# Reading an antibody interface on an Imm30 family immunity protein

The binder covered a mostly helical surface of an Imm30 family immunity protein from Xanthomonas oryzae. That surface ran from an acidic loop, across helices of mixed polarity, to a patch of hydrophobic side chains bordered by charges. The binder was an antibody Fv.

Target sequence: MLNAELEKSLNVVRGLLESGAAIKDVDDAIANVSGLNERNSIGPLLLMLNDESDYDEVMFSIIHAAENFSDSDYVYSLLKIIPKMRVSNPRWASIVLMRIINNEAAKKELIIATAHALPEEKNAIALLCESINKVGVDFVSKTIPLIAAARV

Starting Fv: VH: DVQLVESGGGLVQPGGSRKLSCAASGFTFSKRRMHWVRQAPEMGLEWVAYIYIRSRSTYYGDTVKGRFTISRDNPKNTLFLQMTSLRSEDTAMYYCARTKPGKILPIKYMKYWGQGTSVTVSS VL: NIMLTQSPSSLAVSAGERVTMSCKSTQSEQYKSTRNPNLAWYQQKPGQSPKLLIYWNFVRASGVPDRFTGSGSGTDFTLTINSVQPEDLAVYYCHQMEYDRTFGGGTKLEIK

Co-folded model of the target and the binder:
Amino acid sequence: MLNAELEKSLNVVRGLLESGAAIKDVDDAIANVSGLNERNSIGPLLLMLNDESDYDEVMFSIIHAAENFSDSDYVYSLLKIIPKMRVSNPRWASIVLMRIINNEAAKKELIIATAHALPEEKNAIALLCESINKVGVDFVSKTIPLIAAARV
Amino acid sequence: DVQLVESGGGLVQPGGSRKLSCAASGFTFSKRRMHWVRQAPEMGLEWVAYIYIRSRSTYYGDTVKGRFTISRDNPKNTLFLQMTSLRSEDTAMYYCARTKPGKILPIKYMKYWGQGTSVTVSS
Amino acid sequence: NIMLTQSPSSLAVSAGERVTMSCKSTQSEQYKSTRNPNLAWYQQKPGQSPKLLIYWNFVRASGVPDRFTGSGSGTDFTLTINSVQPEDLAVYYCHQMEYDRTFGGGTKLEIK
Repeated sequence: MLNAELEKSLNVVRGLLESGAAIKDVDDAIANVSGLNERNSIGPLLLMLNDESDYDEVMFSIIHAAENFSDSDYVYSLLKIIPKMRVSNPRWASIVLMRIINNEAAKKELIIATAHALPEEKNAIALLCESINKVGVDFVSKTIPLIAAARV
Repeated sequence: DVQLVESGGGLVQPGGSRKLSCAASGFTFSKRRMHWVRQAPEMGLEWVAYIYIRSRSTYYGDTVKGRFTISRDNPKNTLFLQMTSLRSEDTAMYYCARTKPGKILPIKYMKYWGQGTSVTVSS
Repeated sequence: NIMLTQSPSSLAVSAGERVTMSCKSTQSEQYKSTRNPNLAWYQQKPGQSPKLLIYWNFVRASGVPDRFTGSGSGTDFTLTINSVQPEDLAVYYCHQMEYDRTFGGGTKLEIK
């Protein structure tokens, strides 16, 4: 359950995204959500990522707002929504995961959290890593530790 | 077999206009995001513009916004850059470029580049 | 806007030597993210168009020799050439494409 101020701020972002508002207006609305400093915003924000969006800039603003939280809060919230996100928006799910893998501190936190995650969360991580590995062989060495954690 | 061939460069006076073309082959042009990048003499690379496939959205670098227009003719496999109000600082080699497709981690950076076409804005 | 600063601006080495070159990014005040942009490296040989070498900080593009490696985290990135070959004479650019698509100023590599 989200507090009323957070839910209102999230709905402003959703409305601006749906209407195709100017990038600055969407960025300002995302900044307002981030300014509440509510970790319960992470999941709802990441679920606004949309493979059909033309505006990579706005999608990265969403990711940056989520990434502004501690690594532990970020990876915990990601795991809760990744089973859904991987299916609905695999492009952005893969980008979010790879940004974590490219950050050693966040990667370590995700490895730990994944080892203790629910079976469907582990499976989503493993499947997404396997999909990333199909893009290029250089990814394999980066994803192996996370795949291993998902199989504990 | 991806080929990108730019044309339409040349000498132009300040305040003038010029339309560049990029002929594309070896891929399904209508399904690919396309970019223009330029390089002034003895300078680094500067991204100029891109055009999306599905929304027809266009985006421009700050130095060219309002003066340049990127467009495409999908039946003719051709990308365009309409340049107006040209300045001496627009003198550059202009490249068209394309990303690699994919649903998982598409290469968002320009994988394929043309040979370039030179524009000289002479005062 | 994210700026990319490359160093050194130029260097000259003998064939077979290891070289490293640096790319450092700024971060937007508006987003306050502590994560770096995902980064690409381009090679531009004299008289040629740029060629993608590295993307996602470390992934070699197809056909790129394994002597080229990319690394980095935070705002600091490096390109390493483990045993420089004569054909590696080029200018090397870093690049990011999160929302304003900036290039670094380049590092010119010469072979003595």

All structures and effects described here came from computation, and none was measured by experiment. Numbering is sequential along each chain rather than by an antibody scheme. Binder residues are marked VH or VL, and unmarked residues belong to the target. Each mutant was made from, and compared with, the incumbent, meaning the best design up to that point.

## CDR-L2, CDR-L3 and CDR-H2

Relative to the starting design, VL Asn57Thr with VL Glu98Ile was predicted to strongly disfavor complex formation. VL Glu98 had lain against Phe60, hydrogen bonded to His64 and formed a salt bridge with Arg99. Isoleucine, with no polar atoms in its side chain, kept only the Phe60 contact. VL Asn57 had only grazed Asn102, threonine found no stable partner, and the pose shifted. Losing the carboxylate was the likelier cause, although the substitutions were not separated.

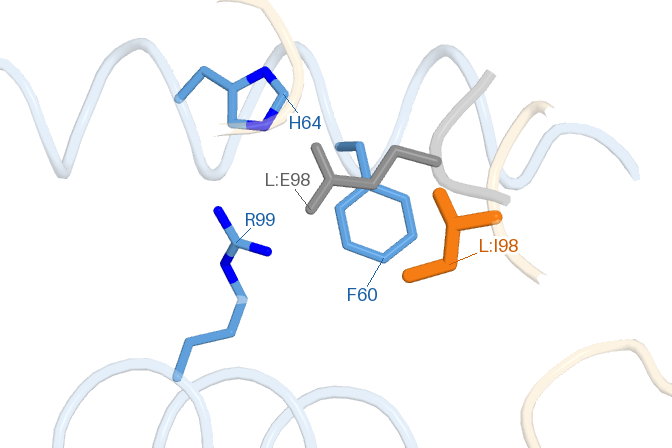
VL Glu98Ile beside Phe60, His64 and Arg99, with the old side chain in gray, the new one in orange and target residues in blue. Only one of the repeated predictions is pictured each time, with dashes for its possible hydrogen bonds; some don't hold up in repeat predictions, and the text doesn't count them.

The next substitution was VH Ser57Tyr, and the predicted outcome for binding was essentially no change. Serine had touched Asp54 and hydrogen bonded to it. Tyrosine gave up that bond but lay against both Asp54 and Tyr55, apparently an even trade.

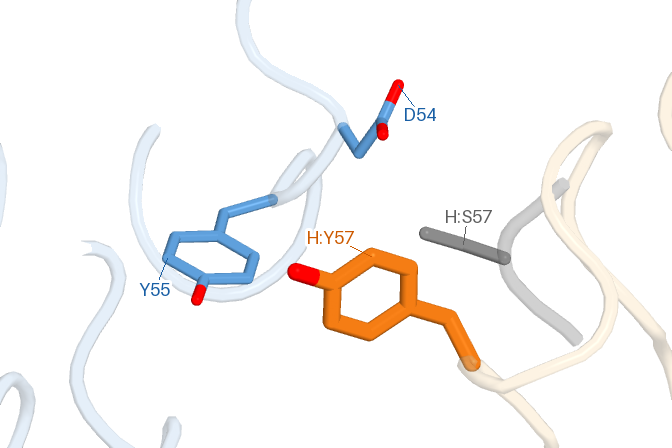
VH Ser57Tyr with the target's Asp54 and Tyr55.

The VL Asn57Leu mutant was expected to bind about as well as the incumbent. Leucine rested against Asn102 where asparagine had only brushed it, but a nonpolar contact with a polar amide probably offered little. The starting design remained the incumbent.

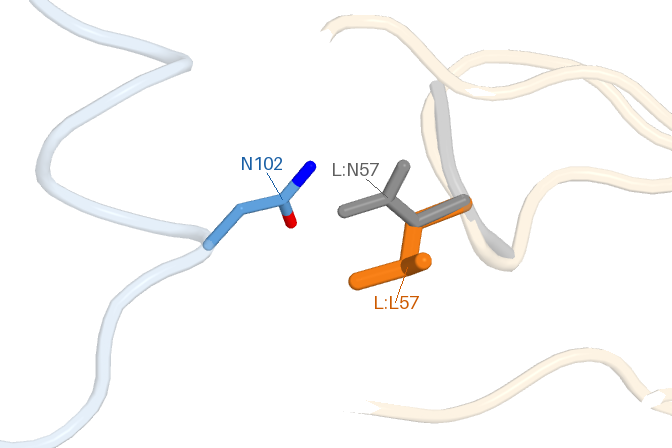
VL Asn57Leu next to the target's Asn102.

## The tip of CDR-H3

VH Ile104Tyr seemed, in the model, to favor complex formation. Isoleucine had contacted Pro90, Ser94, Ser131, Ile132 and Val135. Tyrosine let go of Ile132 and Val135, kept the rest and reached Leu128. Its long ring and hydroxyl plausibly suited this partly polar, partly greasy site.

The surrounding loop adjusted too. VH Lys103 settled against Pro90, VH Pro106 replaced it as the backbone hydrogen-bonding partner of Arg91, and VH Ile107 met Phe60, while VH Leu105 lost Ile95. Some of the gain may have come from this reseating. The mutant became the incumbent, and VH Tyr104 was carried forward.

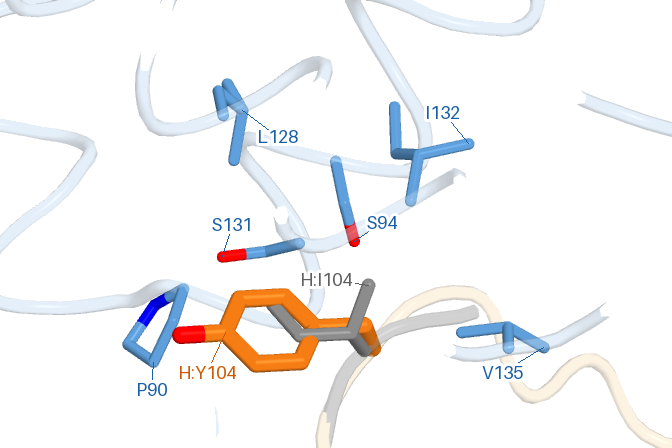
VH Ile104Tyr among Pro90, Ser94, Leu128, Ser131, Ile132 and Val135.

With VH Leu105Phe, the computed outcome was a steep decline in binding. Leucine had nestled among Ser94, Met98, Ile132, Val135 and Phe139, with its backbone hydrogen bonded to Ser94. Phenylalanine touched only Val135, and the backbone bond was gone. Hydrophobicity was evidently insufficient, and the rigid ring probably could not fit where leucine had.

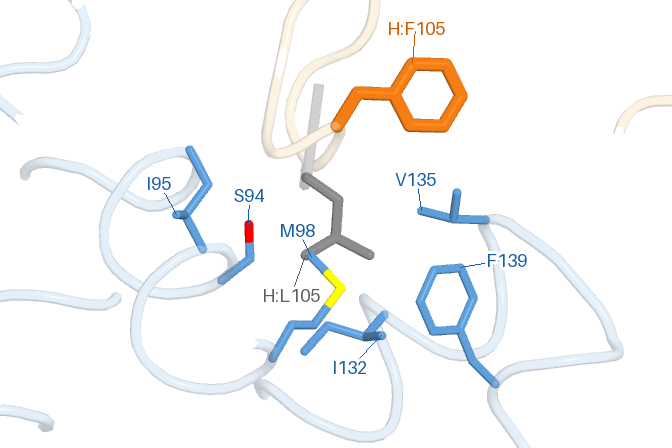
VH Leu105Phe with Ser94, Ile95, Met98, Ile132, Val135 and Phe139.

The VH Leu105His mutant was a far weaker predicted binder than the incumbent. It too retained only Val135 and lost the bond to Ser94. In addition, VH Tyr104 left Leu128 and VL Phe58 left Met98. A flat, polar ring appeared to suit this nonpolar pocket poorly and to unsettle its neighbors.

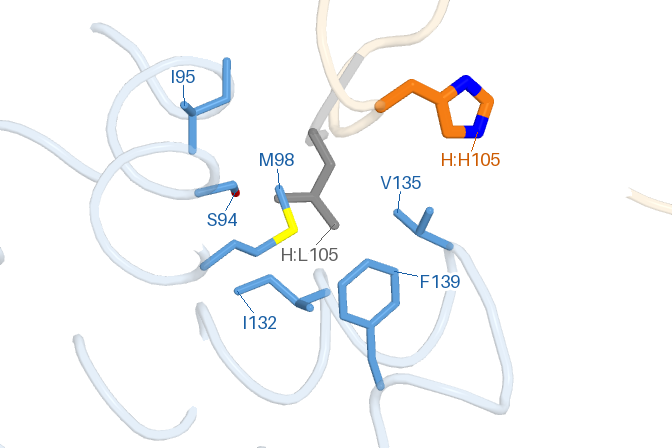
VH Leu105His with the target residues around it, including Ser94, Met98, Val135 and Phe139.

## From the acidic loop to the Phe139 patch

VH Tyr52Thr was predicted to leave complex formation largely unaffected. Tyrosine had covered Asp54 and Tyr55 and hydrogen bonded to Glu57 and the Asp54 backbone. Threonine merely touched Asp54, while VH Lys103 regained its backbone bond to Arg91. Either that compensated, or these polar contacts were worth little when water could replace them.

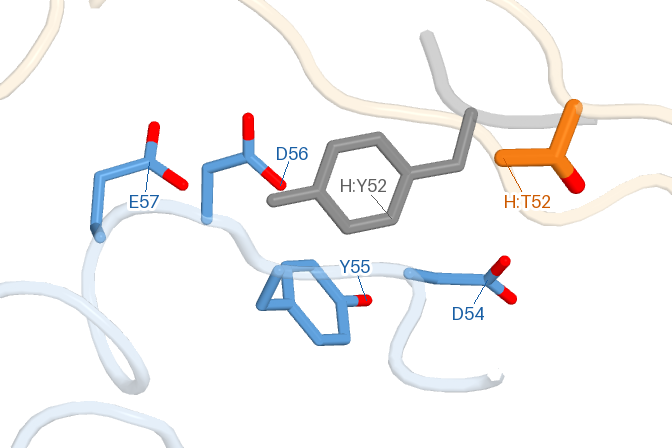
VH Tyr52Thr beside the target's Asp54, Tyr55, Asp56 and Glu57.

VL Pro37Ile and VL Val59Ala were introduced together, and the predicted outcome was an improvement in binding. Neither proline nor isoleucine at VL 37 had a persistent target contact. VL Val59 had touched Asp138 and Phe139, whereas alanine touched only Phe139. VH Lys108 also came near the similarly charged Arg91. These contacts did not explain the gain. Replacing proline might have relaxed CDR-L1, or alanine might have eased crowding, but neither could be credited alone. Both substitutions were kept in the new incumbent.

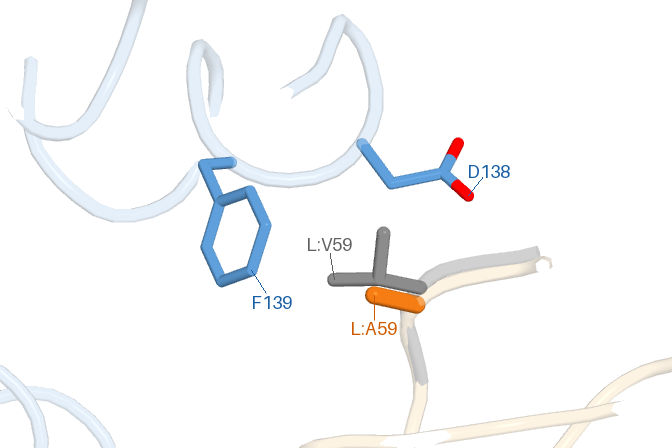
VL Val59Ala with the target's Asp138 and Phe139.

The VH Leu105Met mutant was a weaker binder than the incumbent by prediction. Methionine preserved the Ser94 backbone bond and all of leucine's packing partners, so the contacts alone did not account for the decline. A flexible, unbranched chain may have filled the pocket less snugly or paid more to be held still. That it suffered less than the rings was consistent with a pocket selective for shape.

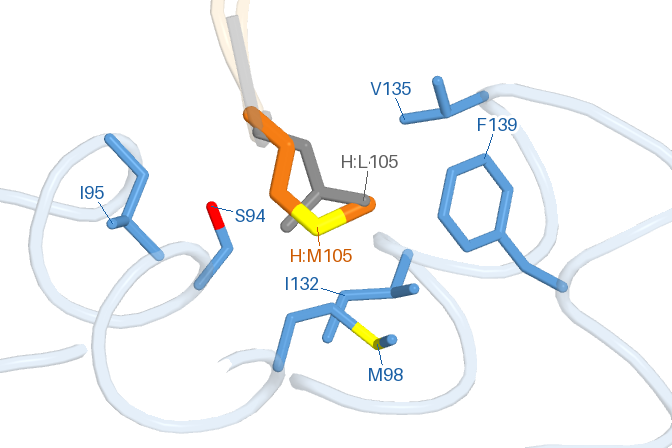
VH Leu105Met among Ser94, Ile95, Met98, Ile132, Val135 and Phe139.

## CDR-L1 and the charged contacts

Relative to the incumbent, VL Arg35Leu seemed to leave modelled complex formation about the same. Arginine had formed a salt bridge with Asp71 and lain along Glu67, Tyr74 and Asn103. Leucine lost Asp71 and Tyr74 but picked up Arg99 and Ile100, and VL Ser33 gained a hydrogen bond to Glu67. The salt bridge appeared replaceable.

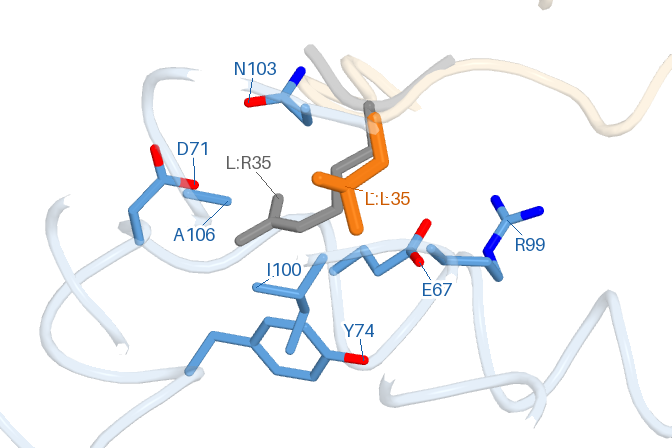
VL Arg35Leu with Glu67, Asp71, Tyr74, Arg99, Ile100, Asn103 and Ala106.

For VH Lys108Ser combined with VL Arg60Pro, the computed result was no appreciable change in binding. Serine removed a positive charge near Arg91 and hydrogen bonded to Asp56. Proline still touched Asp138 but lost arginine's salt bridge and backbone hydrogen bond to it, the latter fitting proline's lack of a backbone NH. Contacts in CDR-H2 and CDR-L1 also rearranged. A gain and a loss may have cancelled, or both may have been minor.

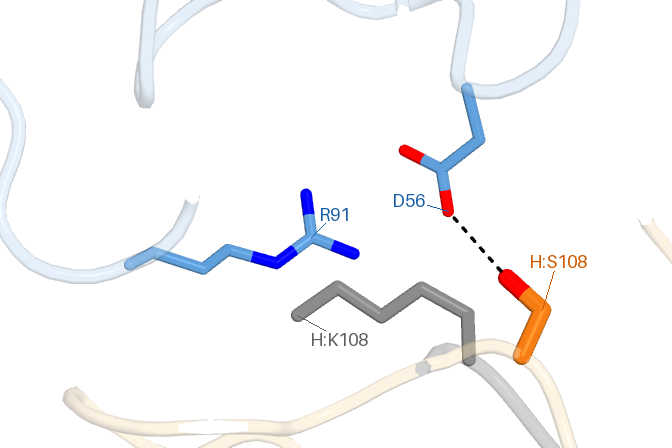
VH Lys108Ser with the target's Asp56 and Arg91.

The mutant carrying VL Arg35Asn and VL Phe58Val was expected to bind more weakly than the incumbent. Asparagine held none of arginine's contacts. VL Phe58 had spread across Met98, Asn102, Asp138, Phe139 and Lys142, and the smaller valine reached only Lys142. VL Asn36 also lost its hydrogen bond to the Asn102 backbone. Since leucine had been tolerated at VL 35, the missing aromatic ring was the stronger suspect.

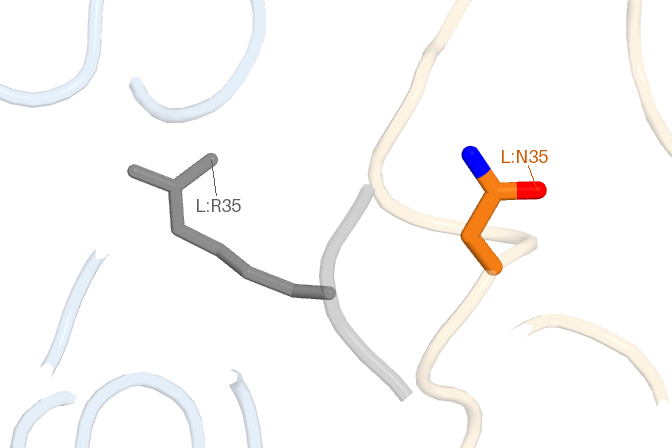
VL Arg35Asn, with the earlier binder overlaid on the new pose and no target residue near enough to draw.

VL Arg35Gly was computed to have little effect on complex formation. Glycine gave up the Asp71 salt bridge and every other contact of arginine. This suggested that the side chain contributed little overall, perhaps because pairing charges barely repaid the cost of stripping away their water. It also pointed further toward VL Phe58Val as the problem in the previous mutant.

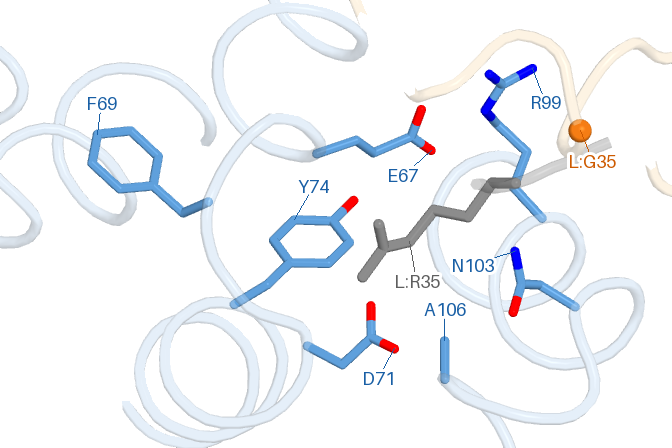
VL Arg35Gly with nearby target residues, including Glu67, Asp71, Tyr74 and Asn103.

## Hydrophobic contacts and the polar rim

VH Arg54Asp was paired with VL Phe58Asn, and the predicted outcome was a large decline in binding. The VH substitution turned a salt bridge with the target's Asp54 into a close approach of negative charges. Asparagine at VL 58 hydrogen bonded to Lys142 but abandoned the ring's other partners, including Met98 and Phe139. CDR-H3 also lost contacts with Arg91 and Phe60, though VH Lys108 picked up the latter. Both repulsion and lost hydrophobic packing could have contributed.

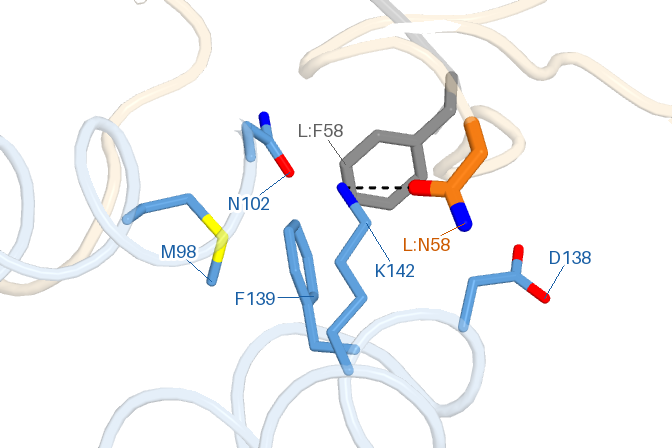
VL Phe58Asn with Met98, Asn102, Asp138, Phe139 and Lys142.

The mutant with VH Leu105Asn and VL Ser33Asp was a much weaker predicted binder than the incumbent. Asparagine, close to leucine in size but polar, kept only Val135 and lost the Ser94 backbone bond. VL Ser33 had only skimmed Glu67 and Asn68. Aspartate there gained a hydrogen bond to His64 and a salt bridge with Arg99, but sat near the negative Glu67. The earlier VH 105 mutants made the vacated pocket the likely main cost, though this pair could not establish it.

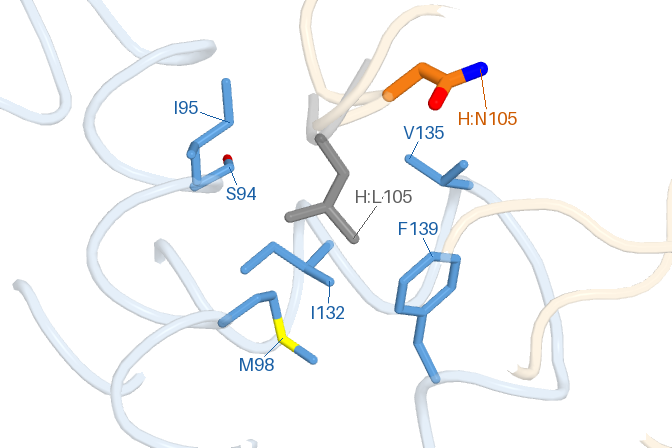
VH Leu105Asn with Ser94, Ile95, Met98, Ile132, Val135 and Phe139.

VL Ser33Leu together with VL Arg60Tyr was modelled as disfavoring complex formation. Leucine made only a glancing contact with Asn68. Tyrosine kept the backbone bond to Asp138 but lost the salt bridge. Across the interface, VH Tyr52 released Tyr55 and Glu57, and VH Arg54 lost its pairing with Asp54. The Asp138 bridge had also disappeared in the roughly neutral mutant containing VL Arg60Pro, so its loss was not a sufficient explanation, and the cause remained unclear.

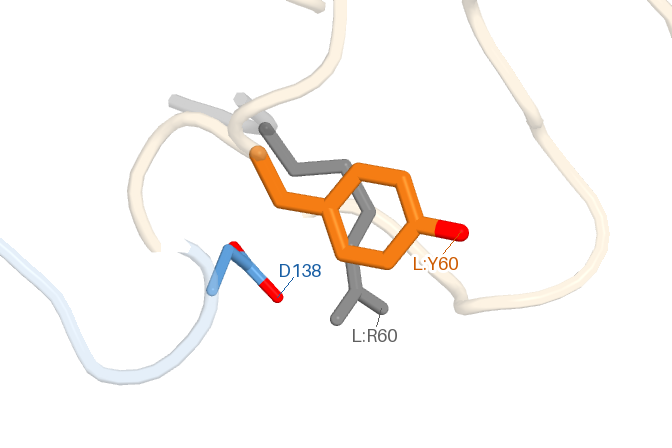
VL Arg60Tyr beside the target's Asp138.

With VH Pro106Asp and VL Tyr31Phe, predicted binding stayed about level. Aspartate retained the backbone bond to Arg91 but lost proline's packing, and it formed no salt bridge despite the opposite charge. Phenylalanine stayed on His64 and Ala65 while losing Ser34 and Asn68. The salt bridge from VH Arg54 and the contact of VH Ile107 with Phe60 also lapsed. The pair seemed tolerable but was not carried forward.

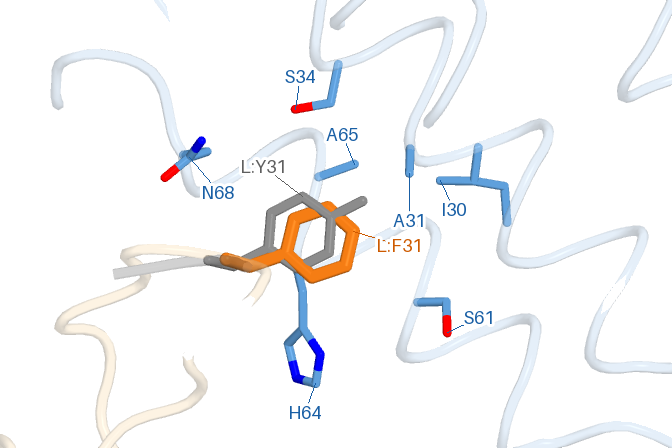
VL Tyr31Phe with Ile30, Ala31, Ser34, Ser61, His64, Ala65 and Asn68.

## The resulting design and what the target wanted

The best design carried VH Ile104Tyr, VL Pro37Ile and VL Val59Ala. It was predicted to bind far better than the starting Fv, with a confidently modelled interface.

Final Fv: VH: DVQLVESGGGLVQPGGSRKLSCAASGFTFSKRRMHWVRQAPEMGLEWVAYIYIRSRSTYYGDTVKGRFTISRDNPKNTLFLQMTSLRSEDTAMYYCARTKPGKYLPIKYMKYWGQGTSVTVSS VL: NIMLTQSPSSLAVSAGERVTMSCKSTQSEQYKSTRNINLAWYQQKPGQSPKLLIYWNFARASGVPDRFTGSGSGTDFTLTINSVQPEDLAVYYCHQMEYDRTFGGGTKLEIK

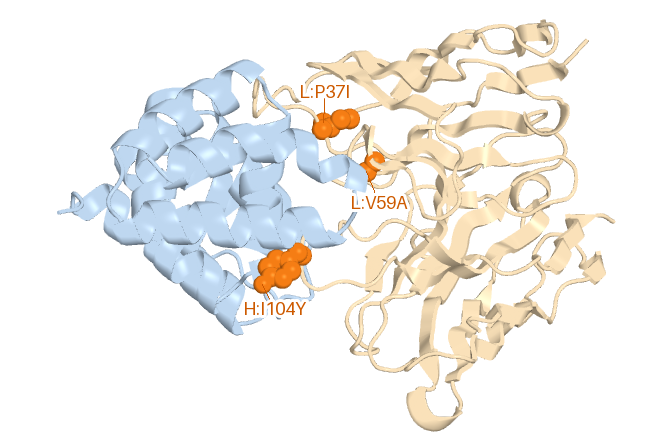
The whole final complex, with the target in pale blue, the binder in pale orange and side chains that differ from the start as orange spheres.

Above all, the predictions favored a branched aliphatic side chain, leucine, at VH 105, seated among Met98, Ile132, Val135 and Phe139 with its backbone bonded to Ser94. Beside it, they preferred tyrosine to isoleucine at VH 104, reaching Leu128. Evidence from paired substitutions supported an aromatic ring at VL 58 over Met98 and Phe139, and glutamate at VL 98 facing His64 and Arg99. Isoleucine at VL 37 and alanine at VL 59 were favored as a pair. VL Trp56 lay on the same hydrophobic patch but was never varied.

The rim was more forgiving: VH 52, VH 57, VL 35 and VL 57 each accepted a quite different side chain without predicted gain or loss. The predictions argued against rings or methionine at VH 105. Less directly, they argued against a polar amide there, small residues at VL 58, a nonpolar residue at VL 98, and a negative charge at VH 54 facing the target's acidic loop.